Redesigning an antibody against a bacterial cupin protein

The target is a bacterial protein containing a cupin type-2 domain. Its site is rich in charged residues and consists mostly of loops, with small contributions from strand and helix.

Target sequence: MSTSVSIGPTLIRHEGHTPRERSSCGWRDRLISREDEAQSPAAWAHAVDIDGAKPHYHKRSTELYYVLDGEGTVSLDGKEHAVTKGSLVHIPPGVVHGAKGKMRVLVVGIPDIADDDYYLAEG

Starting antibody Fv: VH: QVQLVQSGAEVKKPGSSVKVSCKASGYTFFIREISWVRQAPGQGLEWIGGIFPFDDDANYNAKFQGRVTITVDKSTTTAYMELSSLRSEDTAVYFCARERDKKYGTVMGVWGQGTTVTVSS VL: DIQMTQSPSSLSASVGDRVTITCKASQSIGKYVAWYQQKPGKAPKFLIYADNTLQSGVPDRFSGSGSGTDFTLTISSLQPEDFATYFCQQYYNYPYTFGQGTKLEIK

Modelled complex:
Amino acid sequence: MSTSVSIGPTLIRHEGHTPRERSSCGWRDRLISREDEAQSPAAWAHAVDIDGAKPHYHKRSTELYYVLDGEGTVSLDGKEHAVTKGSLVHIPPGVVHGAKGKMRVLVVGIPDIADDDYYLAEG
Amino acid sequence: QVQLVQSGAEVKKPGSSVKVSCKASGYTFFIREISWVRQAPGQGLEWIGGIFPFDDDANYNAKFQGRVTITVDKSTTTAYMELSSLRSEDTAVYFCARERDKKYGTVMGVWGQGTTVTVSS
Amino acid sequence: DIQMTQSPSSLSASVGDRVTITCKASQSIGKYVAWYQQKPGKAPKFLIYADNTLQSGVPDRFSGSGSGTDFTLTISSLQPEDFATYFCQQYYNYPYTFGQGTKLEIK
């Protein structure tokens, strides 16, 4: 990414018109990433078709999950919670979390989740 | 600087197995997918599969399912690809590759030097 | 599986020529194609995304375009170091698949 690119204070993106990528949690559409605000990262937001998100946690970032479609479960520190379209899950730093089920989820990381801020619950 | 360094050339007999290593350095090893790609002599490129080292999430091309296992050793930051029941058509250069950049999706931006595997009687 | 059909399979050109290489996907895949350059005896090297998103370090004579099923790599003025084999790759879905390659030779 060229450092000469200026990113304004507003950004509008639509799924299906954004970068698509594979992650260990499933296929995701990147809506906001650190490359959009590299000097002042605020949040990370991706729409994810969940394909088995294994338990992990972050030490610095908070996550929000909002279920856009479908249903499934979200595990939080080993306890499973049923979720469906319209459910919001708040995941503070240190909380081990995972996800299962056929669902599409908006995942927000605050601040955006650094590559070195991922930890497995069991190693 | 990101580097992927692979094990040396192998000569194998049909029906045997080969295990190729790919030592990674210069980045946070755990979070990025490492793929394996092969190229038969004078041919194109074929994706075998990949793995996310963070959680050992491996995905395979169905053509190789049942014959291939991709693993990682996190303590040595090394990925492995093991292909079993070798046939002469498995003769190829085998590459490991890592995704380059989160901005524009999954591409193979960093490649190992390749490992030649020859399967002959 | 998504098939990527690349053309031409080989091509001869002179330094300074404009060259166009095409890649066709067997289904609509948005813009999710990448192009690679490979020199003999070497690993492939990523060049550019098909949506013409330039990445640093690639000369601006390389450009990518296309969406849906039809994708194009253009080299606007060939340099001696550009003679190589070029591959497209879709990254829309597993398994990742590549075109058969286009060998670009000096005339």

Every structure and outcome here is computed, and none comes from measurement. Antibody residues are marked VH or VL and numbered sequentially along each chain; unmarked residues belong to the target. Each step is made on the best design so far, called the reference, and compared with it.

1. What does VH Ile31Trp do in CDR-H1? It brings a large predicted loss. The isoleucine rests against Asp115 and Tyr118, whereas the tryptophan variant cannot be placed reliably on the target. The double ring may be too big for this spot. The starting design remains the reference.

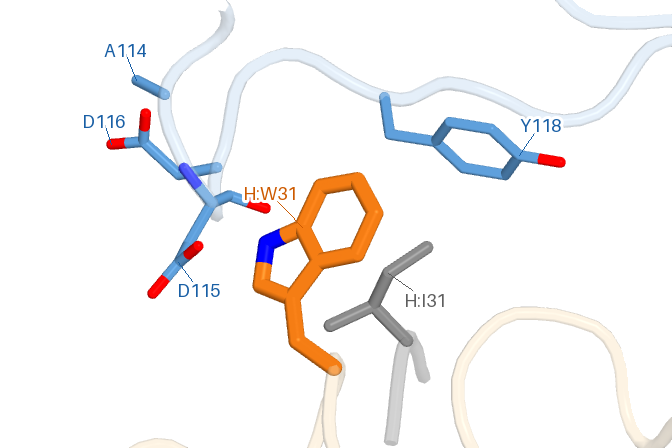
VH Ile31Trp near Asp115 and Tyr118, with the old side chain gray, the new one orange and target residues blue. Here and below, any dashes link polar atoms that lie close in one sampled model; the text counts only contacts that most of the models share.

2. How does VH Ile31Tyr fare? It is disfavored by the calculation and dropped. The model again settles on no dependable binding arrangement, which suggests that the space beside Asp115 and Tyr118 suits a compact aliphatic group better than a ring.

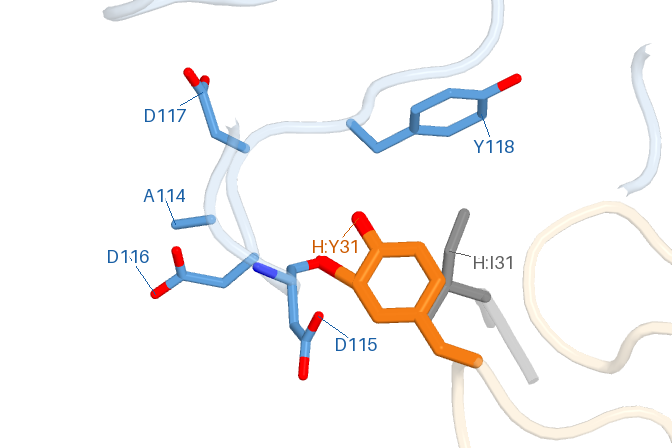
VH Ile31Tyr near Asp115, Asp116 and Tyr118.

3. What follows from VH Asn59Trp in CDR-H2? The change is computed to be about neutral and is not kept. Asparagine only grazes Arg22, while tryptophan lies against Arg22 and Trp27. However, the antibody shifts: among other exchanges, VH Asp56 gains a salt bridge to Lys54 and VL Tyr32 loses its hydrogen bond to the Thr18 backbone. Gains and losses may cancel.

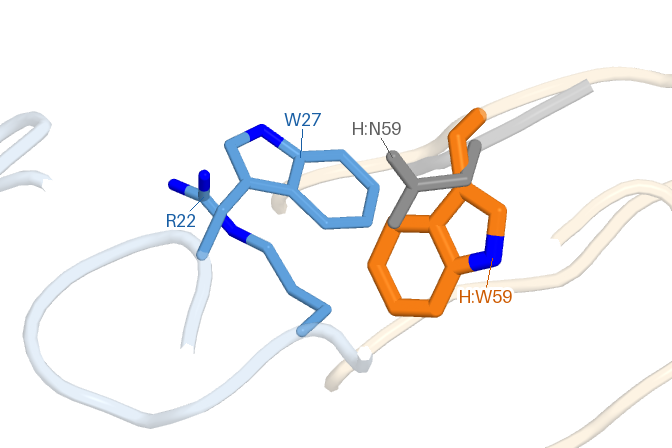
VH Asn59Trp beside Arg22 and Trp27, with the old binder overlaid on the new pose.

4. What is the effect of VL Tyr94Trp in CDR-L3? The prediction hardly moves, so the reference stands. Either ring contacts Arg22 and Trp27, and the larger one finds no new partner, while VL Tyr92 loses its packing against Arg20.

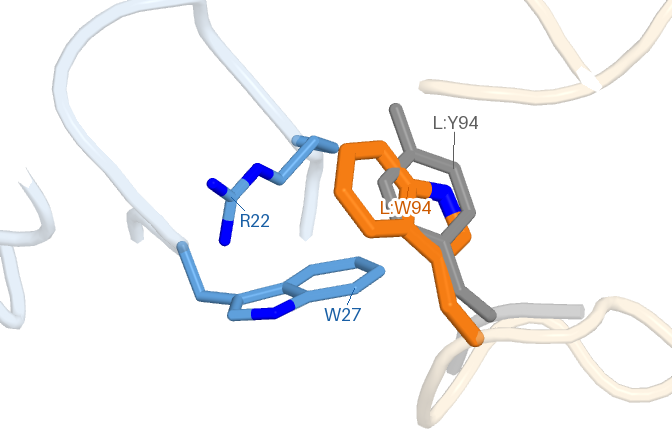
VL Tyr94Trp beside Arg22 and Trp27.

5. How does VH Asp57Phe in CDR-H2 turn out? It is computed to be strongly favorable and becomes the reference. Aspartate merely brushes the target, but phenylalanine settles against Arg22 and Trp27. An aromatic ring suits the flat faces of arginine and tryptophan, which probably explains the gain. The antibody also shifts, bringing VH Phe30 onto Leu120, while VH Phe54 trades Tyr118 for Ser24 and Lys54.

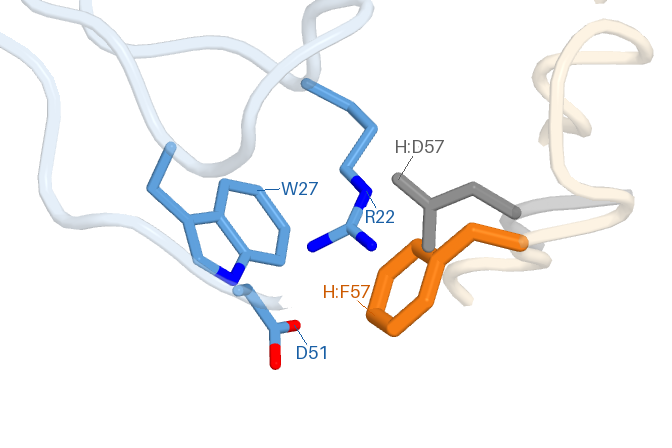
VH Asp57Phe near Arg22, Trp27 and Asp51, with the old binder overlaid on the new pose.

6. What happens with VH Phe54Arg in the same loop? The calculation strongly disfavors it, and phenylalanine stays. The ring sits among Ser24, Lys54, His56 and Leu120; with arginine, no trustworthy complex emerges. The change plausibly sacrifices nonpolar packing and puts a positive charge near Lys54.

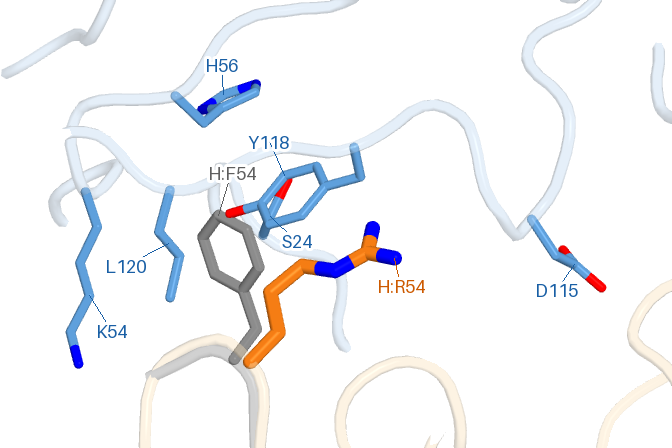
VH Phe54Arg among Ser24, Lys54, His56 and Leu120.

7. And VH Phe52Leu, also in CDR-H2? The predicted result is essentially level, and the change is not carried forward. Leucine keeps the contacts with Arg22 and Ser23, although VL Tyr91 comes away from Pro19. Aromatic character seems unnecessary at this position.

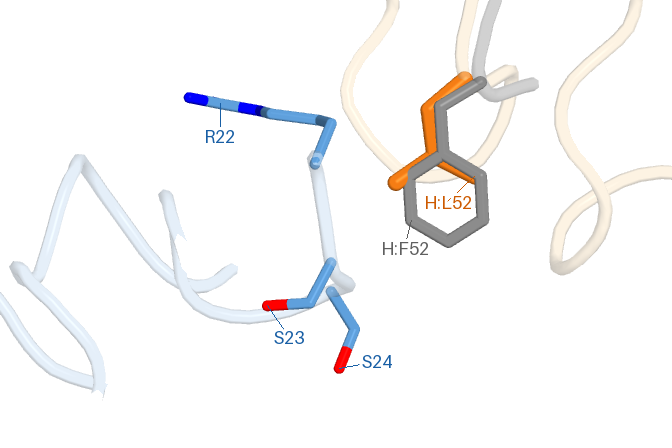
VH Phe52Leu beside Arg22, Ser23 and Ser24.

8. What do VH Asp55Ser, VH Phe57Arg, VL Tyr32Lys and VL Tyr92Gln do together? They give a large predicted loss and are discarded. In the reference, VH Asp55 forms a salt bridge with Arg22, VH Phe57 covers Arg22 and Trp27, and the two VL tyrosines lie along the loop containing Thr18 and Pro19. The variant has no reliable placement. Losing three rings and a charge pair could account for this, but no single change can be blamed.

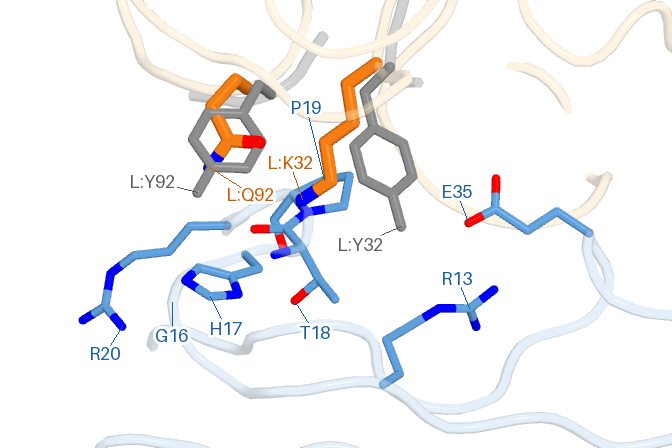
VL Tyr92Gln and VL Tyr32Lys near His17, Thr18, Pro19 and Arg20, with the variant overlaid on the earlier pose.

9. Where does VL Tyr92Trp in CDR-L3 lead? To a predicted gain and a new reference. Tryptophan retains the packing against His17, Thr18 and Pro19 and the backbone-to-backbone hydrogen bond with Arg20, but gives up tyrosine's hydrogen bond to the Gly16 backbone. Its broader ring may cover the loop better. A like-charge approach between VL Lys31 and Arg13 also disappears, which could help.

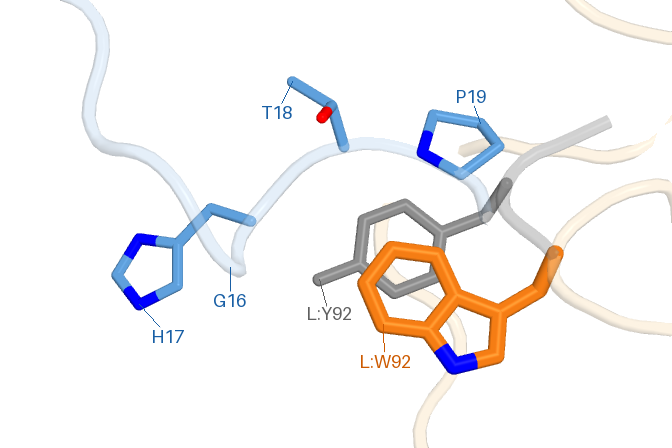
VL Tyr92Trp along Gly16, His17, Thr18 and Pro19.

10. What about VL Tyr32Arg in CDR-L1? It is computed to be strongly unfavorable and is set aside. Tyrosine leans on Thr18 and Pro19, while the arginine variant's placement is uncertain. Aromatic rings pack well against proline, and a flexible, charged chain is probably a poor substitute.

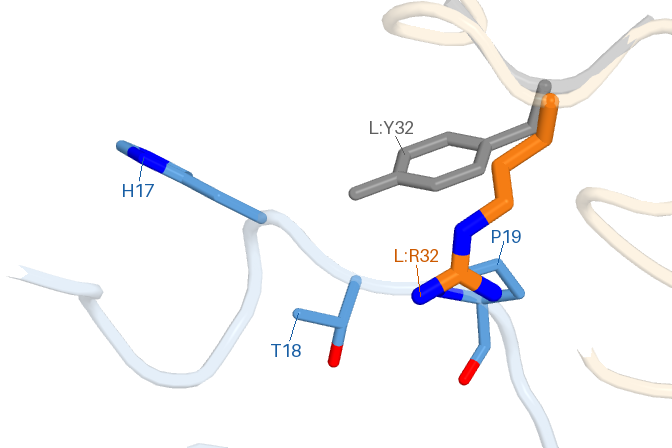
VL Tyr32Arg near His17, Thr18 and Pro19, with the variant overlaid on the earlier pose.

11. How does VH Ile31Thr compare with the reference? It is a predicted loss, so isoleucine stays. Smaller and more polar, threonine scarcely reaches Asp115 and Tyr118, and new contacts from VH Lys103 to Ser33 and Arg34 apparently do not compensate. Together with steps 1 and 2, this points to a preference for a medium-sized hydrophobic side chain.

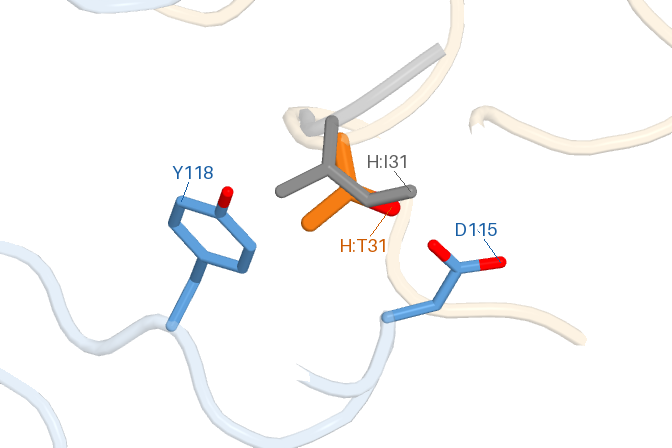
VH Ile31Thr beside Asp115 and Tyr118.

12. What comes of VH Phe52Asn? The calculation disfavors it, leaving the reference unchanged. Phenylalanine lies along Arg22, Ser23 and Ser24, whereas asparagine only skims the serines. The loss comes despite a new salt bridge from VH Asp101 to Arg34. Since leucine is tolerated, nonpolar bulk seems to be what matters.

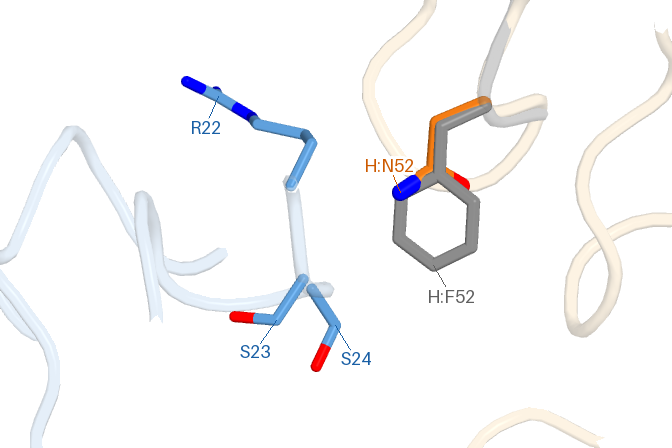
VH Phe52Asn beside Arg22, Ser23 and Ser24.

13. What results from combining VH Phe30Leu, VH Asp101Lys, VH Lys102Leu and VL Tyr91Gln? The set is favored by the calculation and becomes the reference. In CDR-H1, VH Leu30 preserves contact with Tyr118 and Leu120. In CDR-H3, VH Lys101 reaches Glu35 where aspartate had no stable partner, though it also approaches the like-charged Arg28. VH Leu102 replaces a glancing contact near Arg34 with a backbone hydrogen bond to Arg30, while VL Gln91 in CDR-L3 largely lets go of Pro19. A better-seated CDR-H3 may be responsible, but the four contributions cannot be separated here.

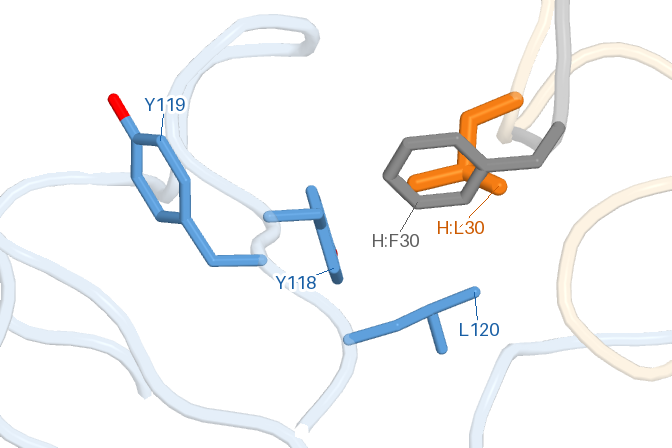
VH Phe30Leu near Tyr118, Tyr119 and Leu120.

14. What does the charge reversal VH Lys101Glu do? It is computed to be unfavorable, and lysine is retained. Glutamate exchanges the Glu35 contact for salt bridges with Arg30 and Arg34 and a hydrogen bond to Ser33. Yet it sits near the negative Asp115, and both VH Leu102 and VH Gly105 lose their backbone hydrogen bonds to Arg30. Those costs may outweigh the new charge pairs.

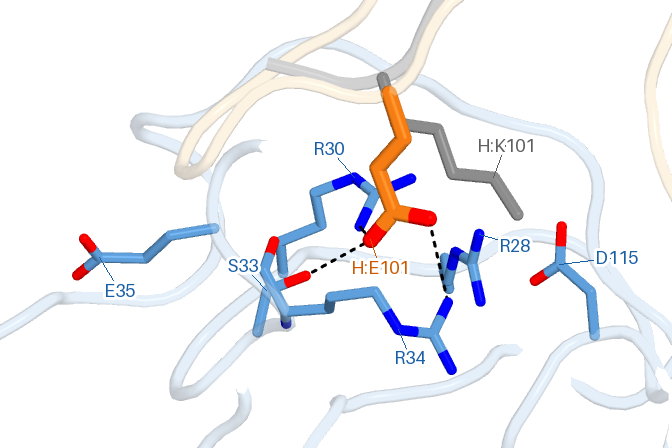
VH Lys101Glu among Arg30, Ser33, Arg34, Glu35 and Asp115.

15. How do VL Asp51Ala, VL Thr53Asn and VL Tyr96Trp fare together? They yield a predicted gain and are all kept. The two CDR-L2 positions make no lasting target contact before or after, and VL Trp96 in CDR-L3 gains only a faint touch on Arg20. Elsewhere, VH Asp56 forms a salt bridge with Lys54, but new like-charge approaches appear too. The contacts do not clearly explain this result.

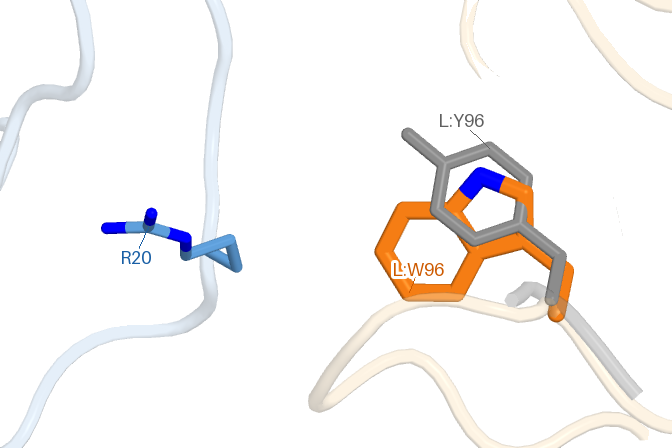
VL Tyr96Trp near Arg20.

The design from step 15 is the best overall, with a large predicted gain over the start. It carries VH Phe30Leu, Asp57Phe, Asp101Lys and Lys102Leu in one chain, and VL Asp51Ala, Thr53Asn, Tyr91Gln, Tyr92Trp and Tyr96Trp in the other.

Final sequence: VH: QVQLVQSGAEVKKPGSSVKVSCKASGYTFLIREISWVRQAPGQGLEWIGGIFPFDDFANYNAKFQGRVTITVDKSTTTAYMELSSLRSEDTAVYFCARERKLKYGTVMGVWGQGTTVTVSS VL: DIQMTQSPSSLSASVGDRVTITCKASQSIGKYVAWYQQKPGKAPKFLIYAANNLQSGVPDRFSGSGSGTDFTLTISSLQPEDFATYFCQQQWNYPWTFGQGTKLEIK

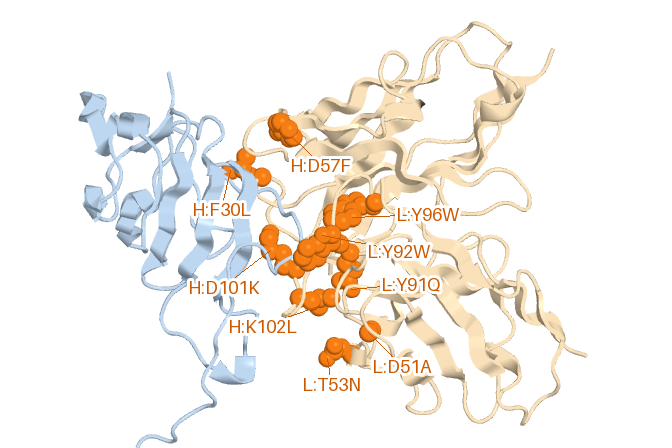
The final complex, with the target pale blue, the binder pale orange and side chains that differ from the start as orange spheres.

The predictions favor aromatic and nonpolar packing against this target, despite its many charges. They favor phenylalanine at VH 57 against Arg22 and Trp27, phenylalanine at VH 54 against His56 and Leu120, and tyrosine at VL 32 with tryptophan at VL 92 on the loop around Pro19. VH 31 does best with a medium aliphatic side chain beside Asp115 and Tyr118. VH 52 accepts phenylalanine or leucine, and VL 94 tyrosine or tryptophan. In CDR-H3, lysine is preferred to glutamate at VH 101, possibly because it preserves the backbone hydrogen bonds to Arg30.

The same predictions argue against arginine at VH 54 or VL 32, large rings at VH 31, and small polar residues at VH 31 or VH 52. They also caution against adding salt bridges at the expense of existing packing or backbone hydrogen bonds.